The target was a TIGR03085 family protein from Mycobacteriales, possibly a single domain of it, with the sequence: MPWVRSFASLSEFFVHHEDVRRANRLGPRDDLTPALENALWRNVQRGSRFLSRRIDEVGLDIVWRGTQQRITVRTGDPVAELNGSPGELLLYLFGRQAAAQVAVSGPQAAVDAVRNARFGM

The starting design was a 77-residue minibinder: MSRREILDRVRRPASEVERILEESHDPDFREEILMRKAFRLYFEIARSPSPSRDEALRELDIVFEKVFEYLLAEQED

The predicted pose of the binder on its target:
């Protein structure tokens, strides 16, 4: 399926490039074009359920910071929220939780479950 | 910085990655092989000497943006 291959390739290349940038002490990019940001958001939407599959018994929502765009990735109670830019959210979902600048909020049990979970492929 | 270094810096990553991406028009093309070549170019640049860290990162940004534009076009099909 062409869109599945493009999702994996786009996400992996973005994540690898961010790995290099963060290793050189750079923070999140502030020069992403709207086209790139929207593509990264689509990949967050497409991949978030699979990439978060190891979370058990809590819900997860994902929010594009500063917008009204929200994804209910997993239903559950209590619910944690990930809030960030699409690139940071994708980086977080691909297991770069320490480098990604993503706010994690919600009841403490949900926050702890998210923080203890292994995201990624 | 010499004229050769300037020309290599500005043209080489863009022309090299474009050459790789043009393989997508080959009837025998395989995306996996094309992407492997693009990643190899990326990491070769990352390991190569450069006059400064900022210049090396700009070169890598160029490779990333060209590959991204290719992949974005594929996603819209």

The site was mainly helical, with a hydrophobic patch at target Leu10, Phe13, Phe14 and Leu36, bordered by target His17 and several arginines. The binder met it with helices 3 and 4. All structures and binding outcomes were computed, and none was measured. Residues not marked as the target's belong to the binder. Each variant was built on and compared with the current lead, initially the starting design.

Tyr42Trp sent predicted affinity sharply down and was discarded. In helix 3, Tyr42 had touched target Phe13, His17 and Val20 and hydrogen-bonded to the histidine. The variant could not be placed reliably, so a poor fit of the larger ring was only a possible explanation.

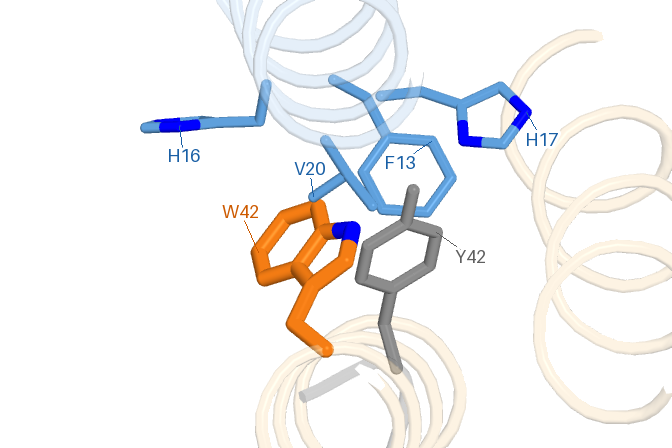
Tyr42Trp overlaid on the earlier pose, with the old side chain gray, the new one orange, and target Phe13, His16, His17 and Val20 blue. Here and below, any dashes link polar atoms that lie close in one sampled model; some don't hold up in repeat predictions, and the text doesn't count them.

Phe64Met, in helix 4, was expected to strengthen binding and gave a new lead. Methionine kept contact with target Phe13 and His17 but not Phe14 or Leu36. The pose shifted, bringing Ile45 to target Val20, Leu60 to target His17, and Asp61 into a salt bridge with target Arg21. Phe39 and Tyr42 left target Phe13, and Tyr42 lost its hydrogen bond. The flexible side chain may have let the helices settle more favorably.

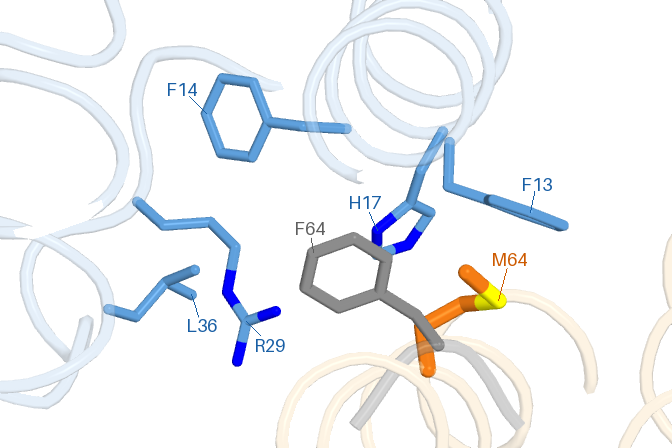
Phe64Met with target Phe13, Phe14, His17, Arg29 and Leu36.

Grafting Arg19Ala onto the current lead improved its modelled grip, and the edit was kept. Neither residue at this helix 2 position touched the target consistently, leaving the gain unexplained.

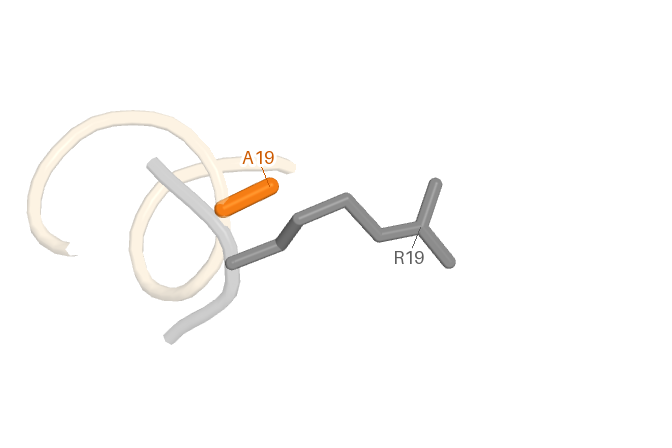
Arg19Ala, with no target residue near enough to draw.

For Arg30Ala/Leu71Phe, predicted affinity fell steeply, and both edits were dropped. Position 30, in helix 3, made no lasting contact in either form. In helix 4, Phe71 retained leucine's contacts with target Leu10 and Phe13 and added target Ser9. The ring may have crowded the patch, but the two effects were not separated.

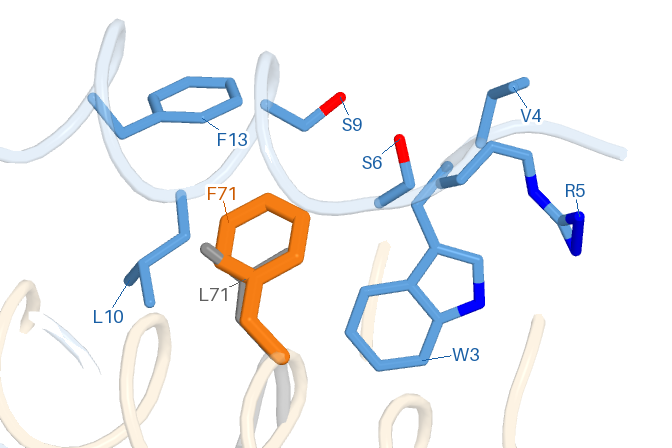
Leu71Phe with nearby target residues, including Ser9, Leu10 and Phe13.

Glu65Asn was predicted to strengthen binding and was carried forward. The helix 4 glutamate had no stable partner on the target, whereas asparagine hydrogen-bonded to target Arg29. The shorter, neutral amide may have fitted this edge better.

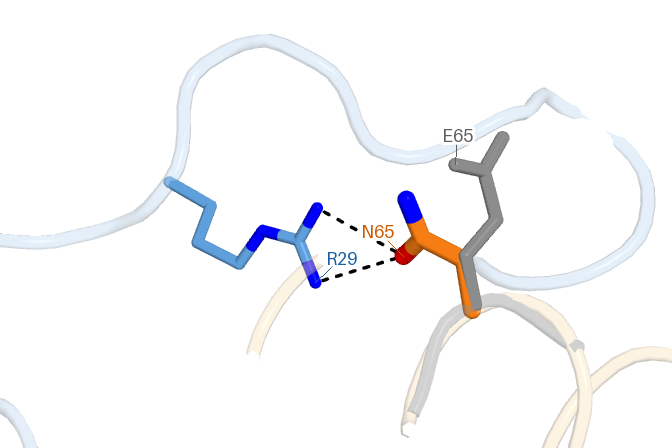
Glu65Asn beside target Arg29.

Introducing Met64Asn loosened the current lead's modelled grip, so methionine stayed. Asparagine still touched target Phe13 and His17 and added a hydrogen bond to the latter, while Phe39 reached target Trp3 and Val67 target Phe13. These gains perhaps could not repay the cost of burying a polar amide.

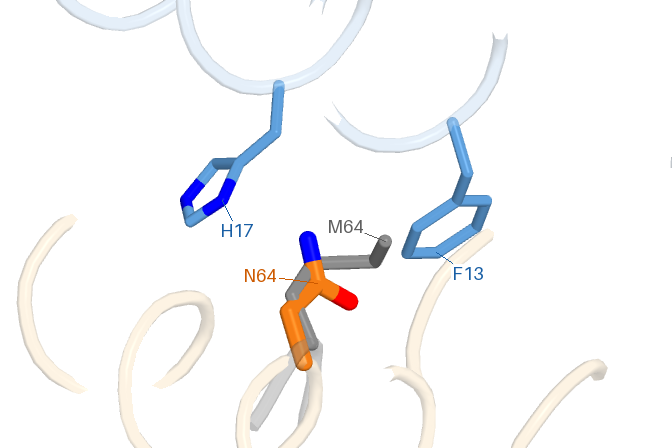
Met64Asn with target Phe13 and His17.

With Phe68Leu, computed affinity was far lower, and the edit was rejected. Both helix 4 side chains lay against target Leu10, Phe13, Phe14 and Leu36. However, Tyr42 lost contact with target His16, Asp61 with target Arg29, and Leu72 with target Leu36. The aromatic ring probably filled the patch more completely and steadied the surrounding interface.

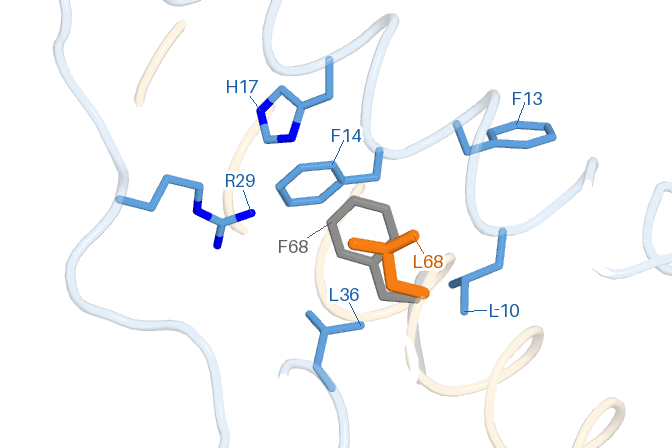
Phe68Leu among target Leu10, Phe13, Phe14, His17, Arg29 and Leu36.

Glu31Lys/Phe68Leu was expected to weaken binding and was not retained. Position 31, in helix 3, exchanged target Val4 for Trp3, and Glu76 gained a salt bridge to target Arg42. Leu68 again covered the patch, and the same Asp61 and Leu72 contacts disappeared. The loss was smaller than with Phe68Leu alone, suggesting partial compensation by Lys31.

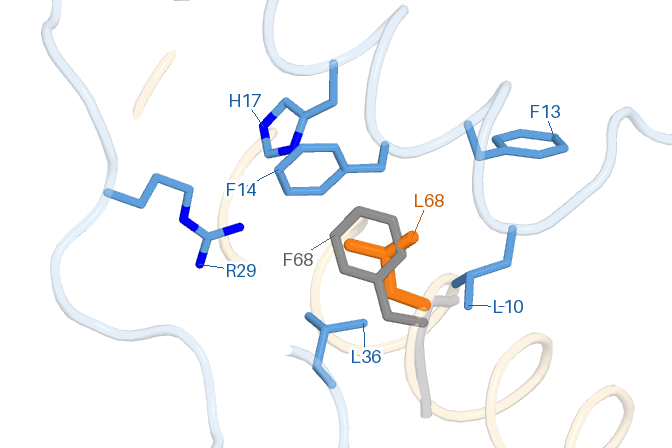
Phe68Leu in the paired variant, with target Leu10, Phe13, Phe14 and Leu36.

Adding Asp28Leu left the modelled grip about the same, and the current lead stood. Leucine gave this helix 3 position a contact with target Pro2 that aspartate lacked, apparently too peripheral to matter.

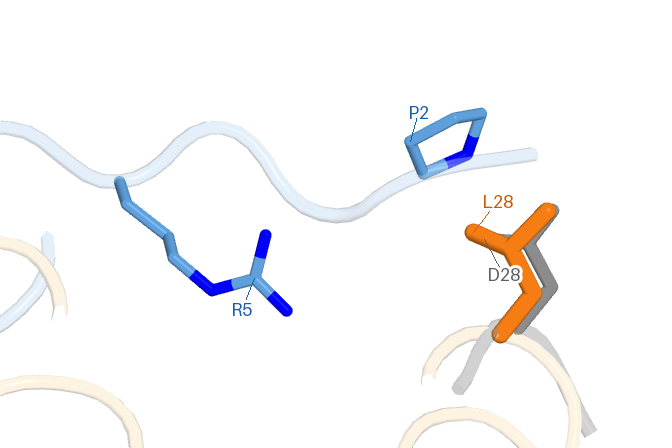
Asp28Leu near target Pro2 and Arg5.

Arg53Thr lowered predicted affinity and was set aside. Both helix 4 residues only grazed target Asn24, so the contacts did not explain the preference for arginine.

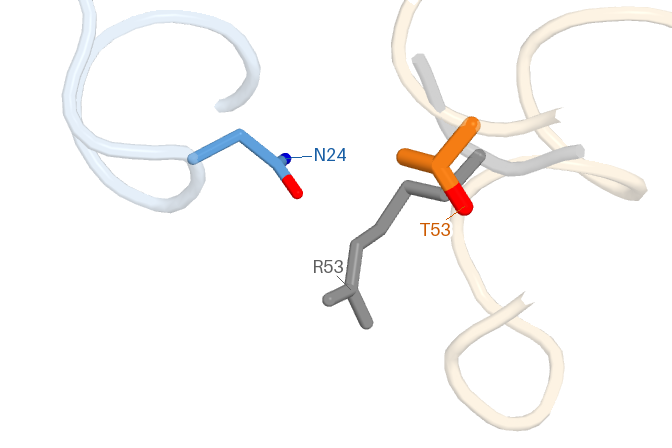
Arg53Thr beside target Asn24.

Arg53Lys/Gln75Tyr was also predicted to weaken binding, and neither edit was kept. Lysine turned the marginal contact with target Asn24 into a hydrogen bond. At the other end of helix 4, Gln75 had brushed target Leu10, Ala39, Arg42, Asn43 and Arg46, whereas tyrosine rested against target Ser6. Either edit could have caused the loss.

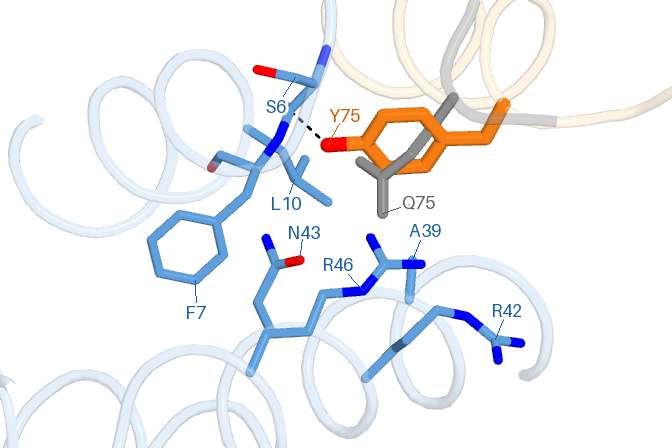
Gln75Tyr with surrounding target residues, including Ser6, Arg42 and Asn43.

Placing Leu60Ser in the current lead left its computed grip essentially unchanged, and leucine was retained. In helix 4, serine scarcely reached target His17, against which leucine had rested, but Tyr42 regained its hydrogen bond to that histidine. The two changes may have offset each other.

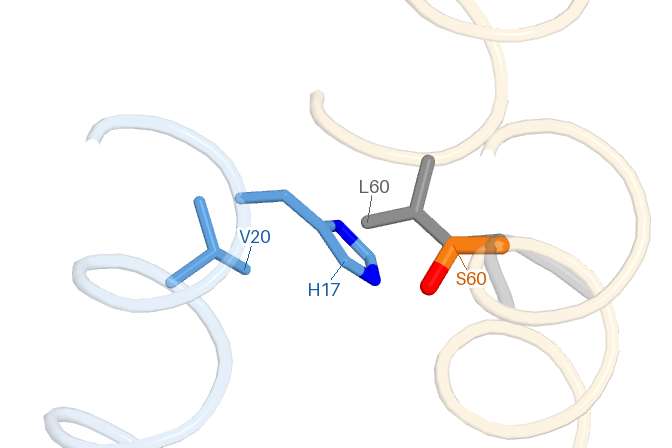
Leu60Ser with target His17 and Val20.

For Asn65Lys, predicted affinity was about level, and asparagine stayed. Lysine lost the hydrogen bond and only skimmed target Arg29, Asp31 and Thr33, while Asp61 gained a backbone hydrogen bond to target Arg29. That bond may have compensated, or the earlier benefit may have come mostly from removing glutamate.

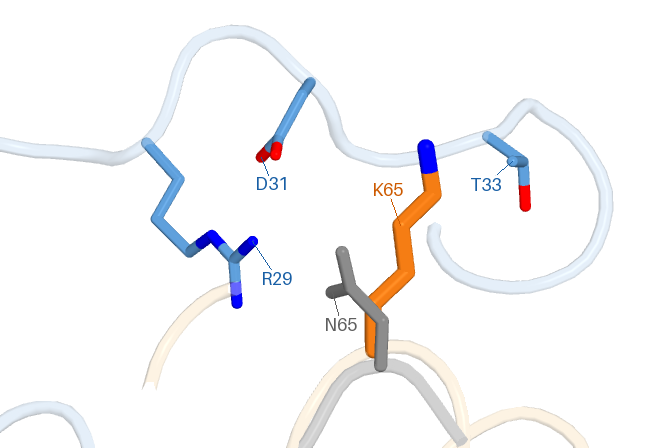
Asn65Lys near target Arg29, Asp31 and Thr33.

Leu60Trp was expected to weaken binding greatly and was rejected. Tryptophan reached target Val20 as well as His17, Phe68 gained target His17, and Glu76 paired with target Arg42. However, Tyr42 lost target His16 and Asp61 lost target Arg29. Since serine had been tolerated, excess bulk was the likely problem.

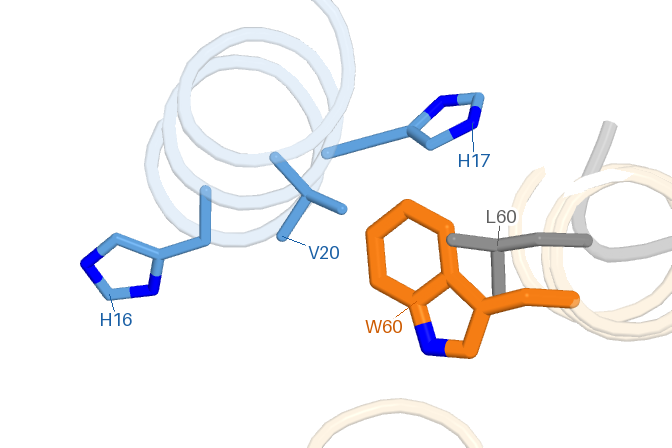
Leu60Trp with target His16, His17 and Val20.

Grafting Tyr42Arg/Asp77Gln onto the current lead tightened its modelled grip, and both edits were adopted. Binder Arg42 kept tyrosine's contact with target Val20 but not His16, and terminal residue 77 had no persistent contact in either form. Elsewhere, Phe68 gained target His17, Leu72 gained target Ala39, and Glu76 formed a salt bridge with target Arg42. Helix 4 may have seated better, though neither edit could be credited alone.

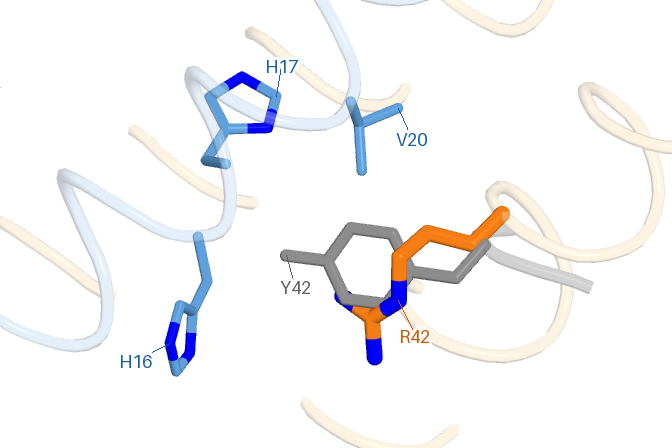
Binder Tyr42Arg with target His16, His17 and Val20.

Glu55Lys/Asp61Thr, both in helix 4, left predicted affinity roughly flat and was not carried forward. Position 55 had no regular target partner before or after. Thr61 kept the hydrogen bond to target His17 and lay against it, but gave up the salt bridge to target Arg21 and the contact with target Arg29. The bridge thus seemed dispensable in this pairing.

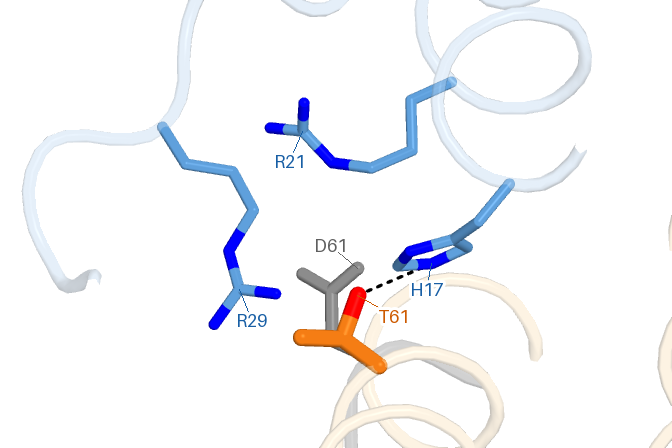
Asp61Thr with target His17, Arg21 and Arg29.

Asp54Arg/Glu76Asp, at opposite ends of helix 4, was predicted to weaken binding and was discarded. Neither residue 54 engaged the target steadily, and Asp76 preserved the salt bridge to target Arg42. The contacts gave no clear explanation, although a shorter acid or added positive charge near an arginine-rich surface could have contributed.

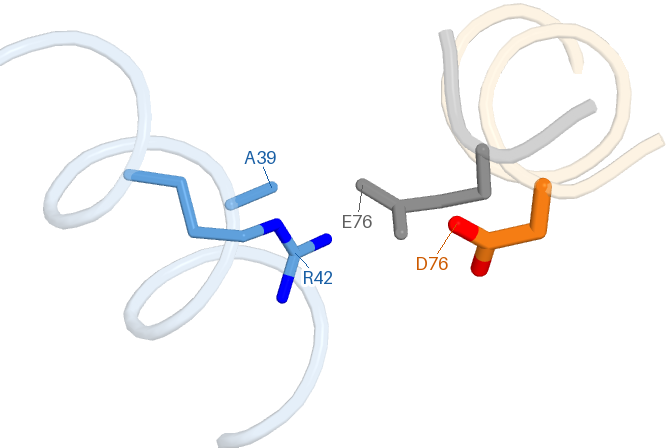
Glu76Asp with target Ala39 and Arg42.

The best design overall carried Arg19Ala/Tyr42Arg/Phe64Met/Glu65Asn/Asp77Gln. Its interface was modelled with confidence, and it was predicted to bind far better than the start. Its sequence was: MSRREILDRVRRPASEVEAILEESHDPDFREEILMRKAFRLRFEIARSPSPSRDEALRELDIVMNKVFEYLLAEQEQ

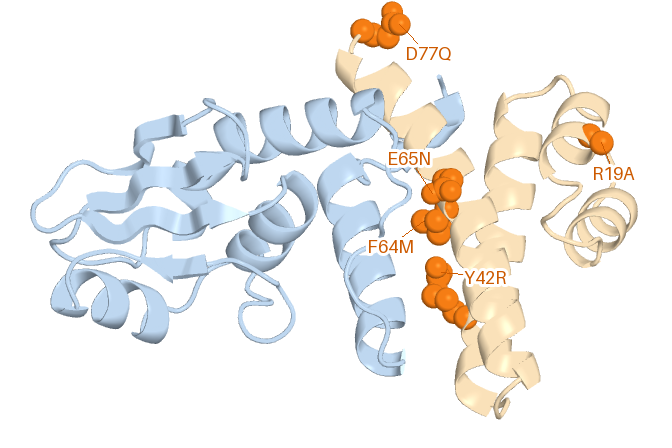
The final complex, with the target pale blue, the binder pale orange, and side chains differing from the start as orange spheres.

Taken together, the predictions favored a hydrophobic face on helix 4, with aromatic Phe68 over target Leu10, Phe13, Phe14 and Leu36, flexible nonpolar Met64 against target Phe13 and His17, and leucines at 71 and 72. Polar contacts surrounded this face: a hydrogen-bonding residue at 61 for target His17, asparagine at 65 near target Arg29 (lysine served about as well), Gln75 for target Asn43, and Glu76 for target Arg42. Helix 3 covered target Trp3 and Val20, with arginine at binder position 42 favored alongside Gln77. Ala19 and Arg53 were preferred for reasons the contacts did not reveal. The predictions argued against tryptophan at 42 or 60, a polar amide at 64 and the smaller leucine at 68, and, less certainly, against aromatic residues at 71 or 75, which were tried only with other edits.